# Designing a nanobody against a Bacillales DUF1292 protein

The surface this nanobody covered, on a DUF1292 domain-containing protein from Bacillales, consisted of a helix near the C-terminus, neighbouring strands and acidic loops.

Target sequence: MNETYRETSGLTEAFGPDLILEDERGHEEHYRVVTEMEIDQQHYAVLRLHGDPDEEAFLFRVVPDGDGFIVEDVEDDDEWERAAEVYRQIVCRH

Starting nanobody: QVQLVESGGSLVQPGGSLRLSCAASGRTSSLLAMGWFRQAPGKEREFVAAIRLKSGSTNYADSAKGRFTLSRDNTKNTVYLQMNSLKPDDTAVYYCAALELIRKNWRPEFFAYWGQGTQVTVSS

Predicted starting complex, target first:
């Protein structure tokens, strides 16, 4: 219910706000970092697909991987719902 | 915070038509999609249709394809579900829902905002 969270910028500071990630088919997709946050020591990011007419935004878990990172789907529904609610609260404050 | 208000639910005969409306108010600029779910007594809430608000792109459940059409009015923050060729199996409370984040599919858990529902009854 009441989670310890904070808005962060680590991914953006390390790699810039524009990221290139590969989709399931190996195609490069360009994302813009919209919001980063940490909830109970777990890092999440909301990324918007660049050039998308719907401006779709997606929530991912961000995990360190060597000198870089991996974005992971948040497959657990409860985890996703908690992180999505934190995102909405952050957006509401701005 | 977004409020959703449905209207248009009614009693109709099999083969009839209805148009449902859902008006969004409040902080609507953050919404990416709106859609409709339905729930018959004793059943789980199931996806009916969704529309992406910026492009107008739509997705339909198999049970709705060919019979239902979802559209939007950009000036009124309103979406409409036109339901044709109604069958008794379409009897349910229809709920409008909206989301701000896309996940993978149109499951109820991924929608942040919900209306109170409007009853559709298809019966002779």
């Amino acid at each position: 219910m009441n989670e310890t969270y904070r808005e962060t910028s680590g991914l953006t500071e390390a790699f810039g706000p524009d990221l290139i990630l590969e989709d399931e088919r190996g195609h490069e997709e360009h994302y813009r970092v919209v919001t980063e946050m940490e909830i109970d020591q777990q890092h999440y990011a909301v990324l918007r697909l660049h050039g998308d007419p719907d401006e779709e935004a997606f929530l991912f878990r961000v995990v360190p991987d060597g000198d870089g990172f991996i974005v992971e789907d948040v497959e657990d529904d409860d985890e996703w719902e908690r992180a999505a609610e934190v995102y909405r609260q952050i957006v509401c404050r701005h | 915070q977004v409020q959703l208000v449905e209207s248009g639910g009614s009693l109709v005969q099999p083969g009839g038509s209805l148009r449902l409306s859902c008006a969004a108010s409040g902080r609507t600029s953050s919404l990416l999609a709106m859609g409709w779910f339905r729930q018959a007594p004793g059943k789980e809430r199931e996806f009916v249709a969704a529309i992406r608000l910026k492009s107008g792109s739509t997705n339909y459940a198999d049970s709705a394809k060919g019979r239902f059409t979802l559209s939007r009015d950009n000036t009124k923050n309103t979406v409409y579900l036109q339901m044709n060729s109604l069958k008794p199996d379409d009897t349910a409370v229809y709920y409008c829902a909206a989301l701000e984040l896309i996940r993978k599919n149109w499951r109820p858990e991924f929608f942040a905002y919900w209306g109170q529902g409007t009853q559709v009854t298809v019966s002779s």

Residues are numbered sequentially along each chain, not by an antibody scheme. All structures and effects came from computed predictions of the interface, not from measurement. Each trial mutated the current lead, the best binder so far, and was compared with it.

## 1. F110→Y

With F110→Y in CDR3, the binder was predicted to end up binding better. Both rings rested against target W80, and the added hydroxyl had no evident partner, so the local contacts did not explain the gain. Elsewhere, binder E109 met target E81, while binder E100 left target R88. This became the current lead.

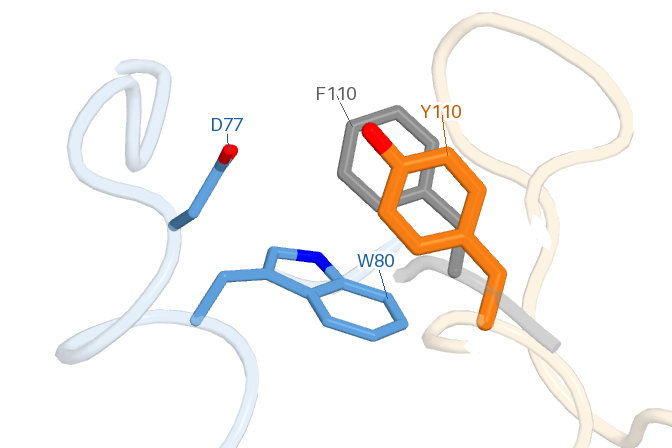
F110→Y beside target D77 and W80, with the old side chain gray, the new one orange and target residues blue. Each close-up shows one of several predicted models, with close polar atoms joined by dashes; the text goes by what most predictions agree on, which may be fewer bonds.

## 2. S30→R and I102→M

As a result of S30→R in CDR1 and I102→M in CDR3, predicted affinity rose. Serine had only grazed target V91, whereas the longer arginine lay against it. Methionine preserved isoleucine's packing with target E56 and F58 and its backbone hydrogen bond to A57. Neither mutation could be credited alone, and both were carried forward.

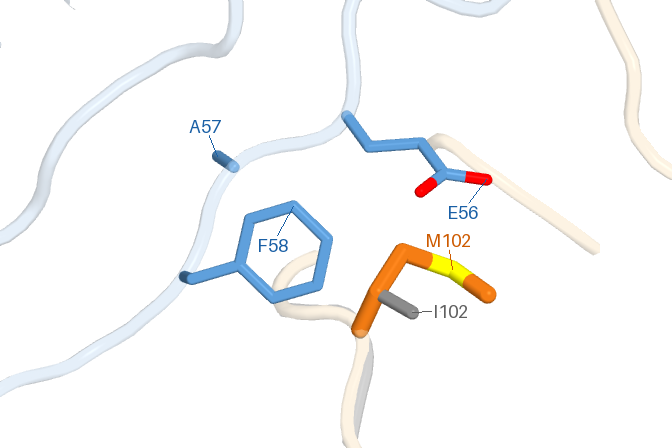
I102→M beside target E56, A57 and F58.

## 3. E109→R

Modelling E109→R in CDR3 suggested much poorer binding. Glutamate had sat near the like-charged target E81, while arginine touched target D77 and formed a salt bridge with D78. That looked favorable, but the binder's pose shifted and its Q1 left target C92. The shift may have outweighed the charge pairing. The lead stayed unchanged.

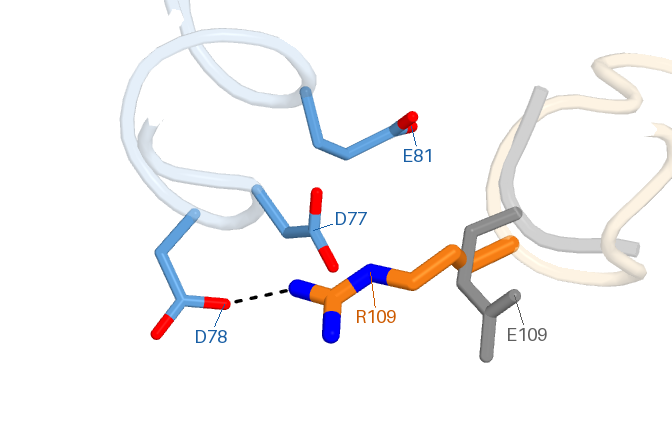
E109→R beside target D77, D78 and E81.

## 4. E100→M and R107→Q

Introduced together into CDR3, E100→M and R107→Q were a predicted improvement for binding. Glutamate had made only glancing contact, whereas methionine settled against target Y87, R88 and V91, a plausible home for a flexible nonpolar chain. Glutamine gave up arginine's salt bridge to target D77, and binder R30 gained a hydrogen bond to target Y87. The pair entered the lead, their separate contributions unresolved.

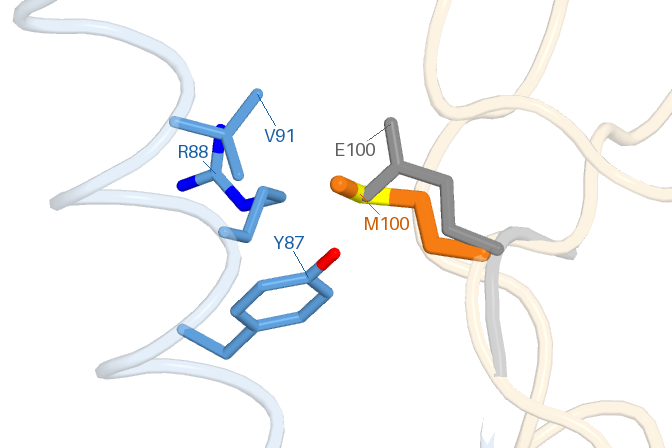
E100→M beside target Y87, R88 and V91.

## 5. R27→T and L101→M

With R27→T in CDR1 and L101→M in CDR3, the binder was expected to bind far worse. Threonine lost arginine's packing and hydrogen bond to the backbone of target H94. Leucine had filled a hydrophobic pocket of target V46, A57, F58, W80, A84 and Y87; methionine reached L59 but lost A57 and F58. Either change could have been responsible, and neither was kept.

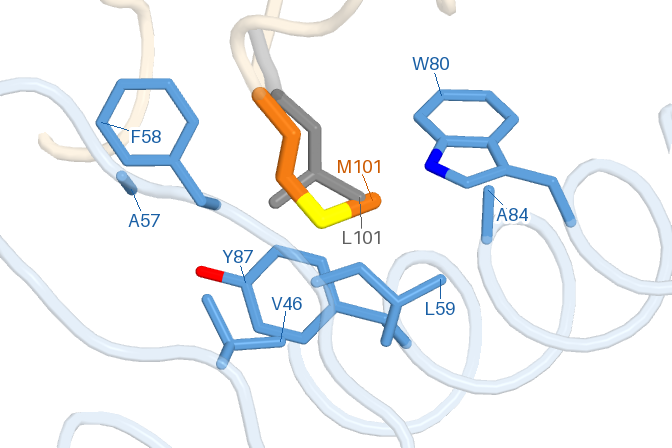
L101→M among target V46, A57, F58, L59, W80, A84 and Y87.

## 6. E109→R

As a result of E109→R, now made alongside M100 and Q107, predicted affinity increased. Glutamate had simply touched target E81, but arginine formed salt bridges with D77, D78 and E81. Binder Y110 also gained a hydrogen bond to target D77, and binder K104 one to the backbone of target E75. This became the current lead.

The same mutation had fared badly in trial 3. Perhaps removing binder R107, formerly paired with target D77, had made room for another positive charge, although position 100 also differed.

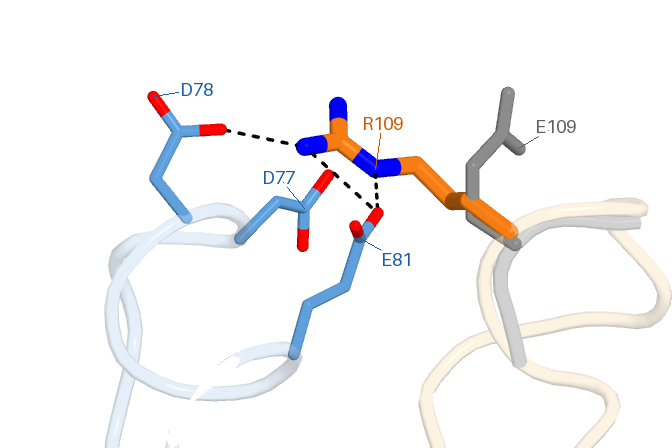
E109→R beside target D77, D78 and E81.

## 7. L101→I and R103→K

Modelling L101→I with R103→K in CDR3 suggested poorer binding. Isoleucine, which branches nearer the backbone, gained target L59 but lost V46 and A57. Lysine retained target W80 and the hydrogen bond to V74's backbone, but lost arginine's bonds to E75 and D77. Similar side chains apparently differed enough in shape or hydrogen bonding to matter, and the pair was dropped.

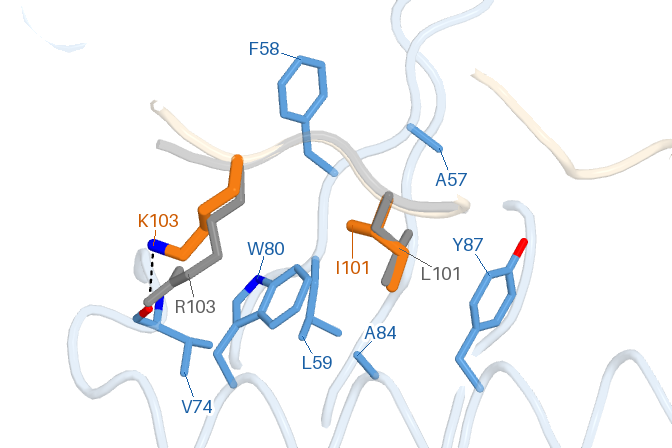
L101→I and R103→K among target A57, F58, L59, V74, W80, A84 and Y87.

## 8. Y113→D

Introduced into CDR3, Y113→D was a roughly neutral change for predicted binding. Tyrosine had leaned on target R88, and aspartate formed a salt bridge with it instead. The two ways of engaging arginine seemed comparable here, and the lead retained tyrosine.

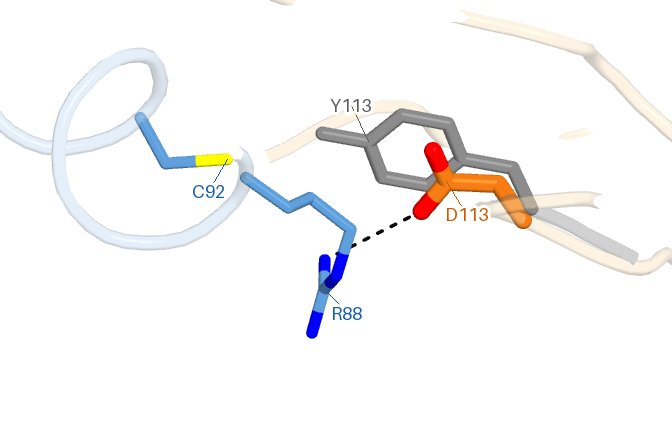
Y113→D beside target R88 and C92.

## 9. L32→Y and R109→E

With L32→Y in CDR1 and R109→E in CDR3, the binder came out far worse in predicted binding. Tyrosine traded leucine's contact with target A57 for D54 and hydrogen-bonded to E56. Glutamate lost the salt bridges to target D77, D78 and E81, and binder K104 and Y110 lost their bonds to D77. Given trial 6, the charge reversal probably contributed. Both mutations were discarded.

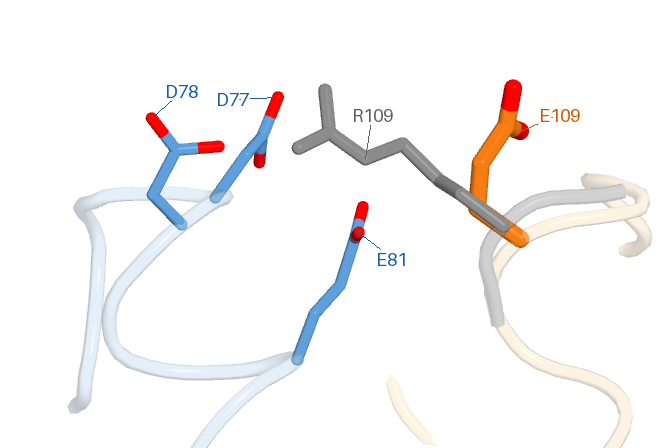
R109→E beside target D77, D78 and E81.

## 10. R52→P and Y110→N

As a result of R52→P in CDR2 and Y110→N in CDR3, much predicted affinity was lost. Proline still touched target D54 but could not replace arginine's salt bridges to D54 and E56. The small asparagine hardly reached target W80 and lost tyrosine's hydrogen bond to D77. With both sites disturbed, the cost could not be divided, and the lead stood.

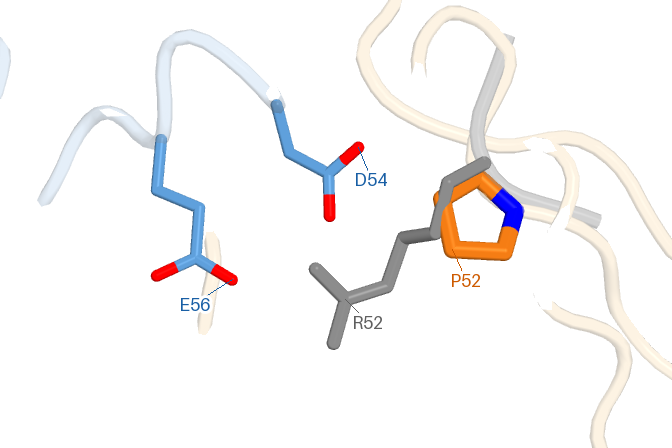
R52→P beside target D54 and E56.

## 11. L101→P

Modelling L101→P suggested far poorer binding. Leucine had occupied the target's hydrophobic pocket, but the variant could not be placed reliably, leaving its contacts unknown. Proline is shorter and constrains the backbone, so it may have both emptied the pocket and distorted CDR3. Leucine stayed.

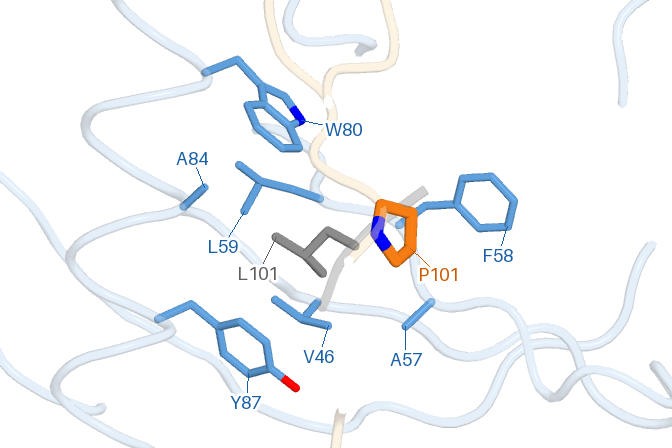
L101→P, laid onto the earlier design's pose, among target V46, A57, F58, L59, W80, A84 and Y87.

## 12. Y110→L

Introduced into this binder, Y110→L was a large predicted setback. Leucine still touched target W80 but lost tyrosine's packing and hydrogen bond with D77, while binder M100 left target Y87. Nonpolar contact alone seemed insufficient at position 110, and tyrosine remained.

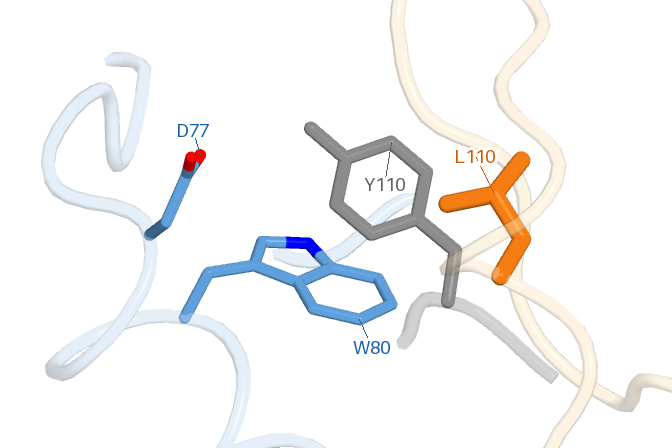
Y110→L beside target D77 and W80.

## 13. R30→S and M100→L

With R30→S and M100→L, the binder was predicted to bind about as well as before. Serine lost arginine's hydrogen bond to target Y87 and most contact with V91. Leucine kept methionine's packing on target Y87 and R88, though not V91. This edge of the interface appeared tolerant, unless the effects cancelled. The lead was unchanged.

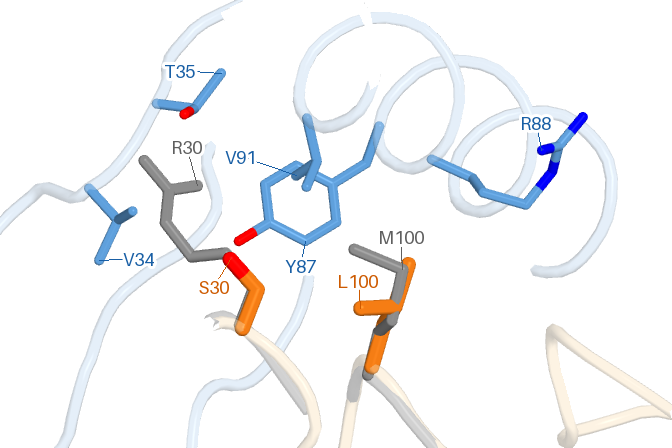
M100→L and R30→S near target V34, T35, Y87, R88 and V91.

## 14. Y110→F and Y113→W

As a result of Y110→F and Y113→W, predicted affinity fell sharply. Phenylalanine still lay against target D77 and W80 but lacked the hydroxyl that had bonded to D77. Tryptophan kept target R88 and added C92. A cost from removing the hydroxyl would agree with trials 1 and 12, although tryptophan might have contributed. Neither was adopted.

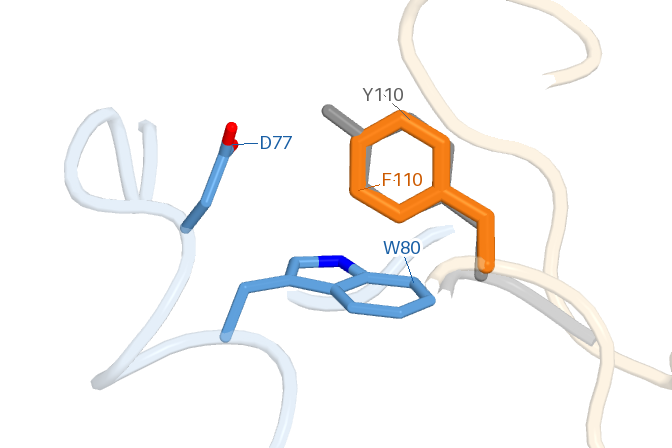
Y110→F beside target D77 and W80.

## 15. L32→P and R109→P

Modelling L32→P with R109→P suggested much poorer binding. Leucine had touched target E56 and A57, and arginine had paired with the acidic helix. No trustworthy arrangement emerged for the variant, so lost charge and distorted loops were only possible explanations. The lead was retained.

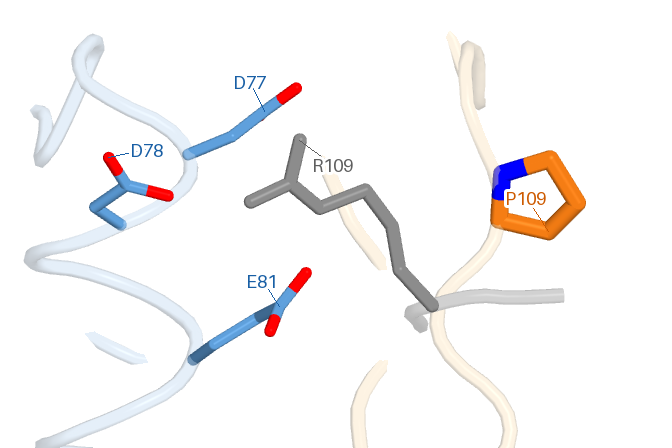
R109→P, laid onto the earlier design's pose, beside target D77, D78 and E81.

## 16. R103→V

Introduced alone, R103→V was a major setback for predicted binding. Valine kept contact with target W80 but lost arginine's hydrogen bonds to the V74 and E75 backbone and its salt bridge to D77. Binder K104 also lost its bonds to target E75 and D77. Arginine's guanidinium group probably anchored this stretch of CDR3, and it stayed in the lead.

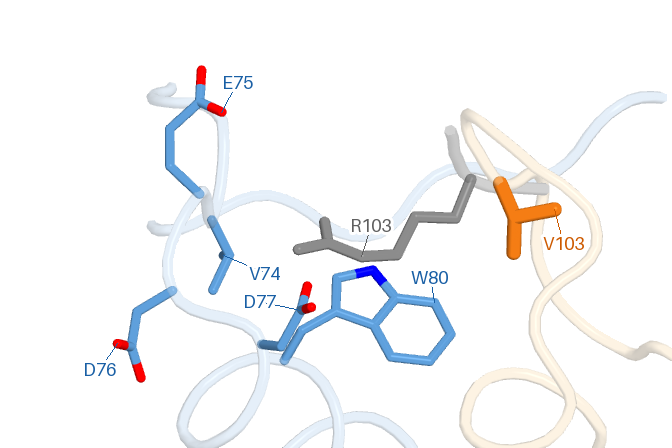
R103→V beside target V74, E75, D76, D77 and W80.

## 17. R52→Y and R103→I

With R52→Y and R103→I, the binder was expected to end up binding far worse. Tyrosine touched target D54 but lost the salt bridges to D54 and E56. Isoleucine, like valine, retained only target W80. Since removing R103 alone had been costly, the role of position 52 remained uncertain. The pair was not kept.

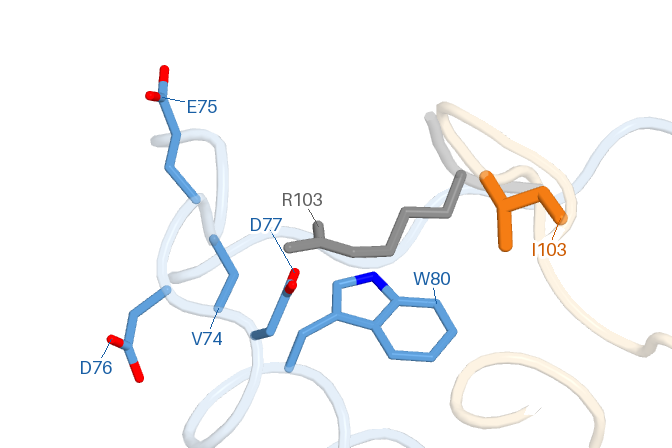
R103→I beside target V74, E75, D76, D77 and W80.

## The resulting design

The best design came from trial 6 and carried S30→R, E100→M, I102→M, R107→Q, E109→R and F110→Y. Its interface was modelled with confidence, and it was predicted to bind far better than the starting nanobody.

Final nanobody: QVQLVESGGSLVQPGGSLRLSCAASGRTSRLLAMGWFRQAPGKEREFVAAIRLKSGSTNYADSAKGRFTLSRDNTKNTVYLQMNSLKPDDTAVYYCAALMLMRKNWQPRYFAYWGQGTQVTVSS

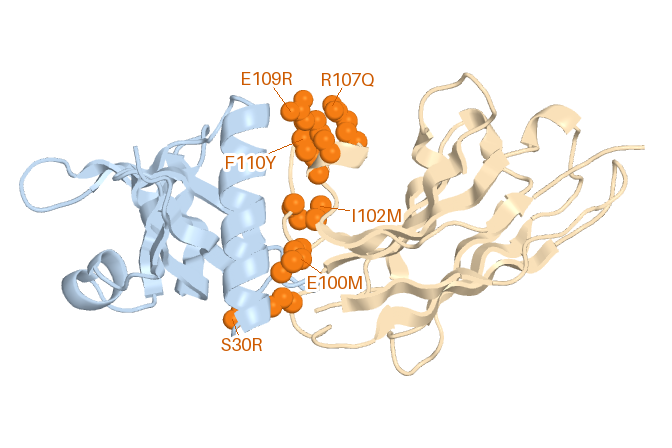
The whole final complex, with the target pale blue, the binder pale orange and side chains that differ from the start as orange spheres.

## What this target wants from a binder

The predictions favored a CDR3 that combined hydrophobic packing with positive charge. Binder L101 filled the pocket between the target's strands and helix, and binder R103 reached target D77 and the backbone of V74 and E75. Tyrosine at 110 supplied a ring for target W80 and a hydroxyl for D77. Arginine at 109 suited target D77, D78 and E81, but only once M100 and Q107 were present.

Binder R27, L32 and R52 made supporting contacts, though none was tested alone. Positions 30 and 100 tolerated serine and leucine together, and position 113 accepted aspartate opposite target R88.

The predictions argued against proline at 101, short nonpolar residues at 103 and loss of the tyrosine at 110. They also cautioned against adding positive charge near the target's acidic helix without considering the binder residues already there.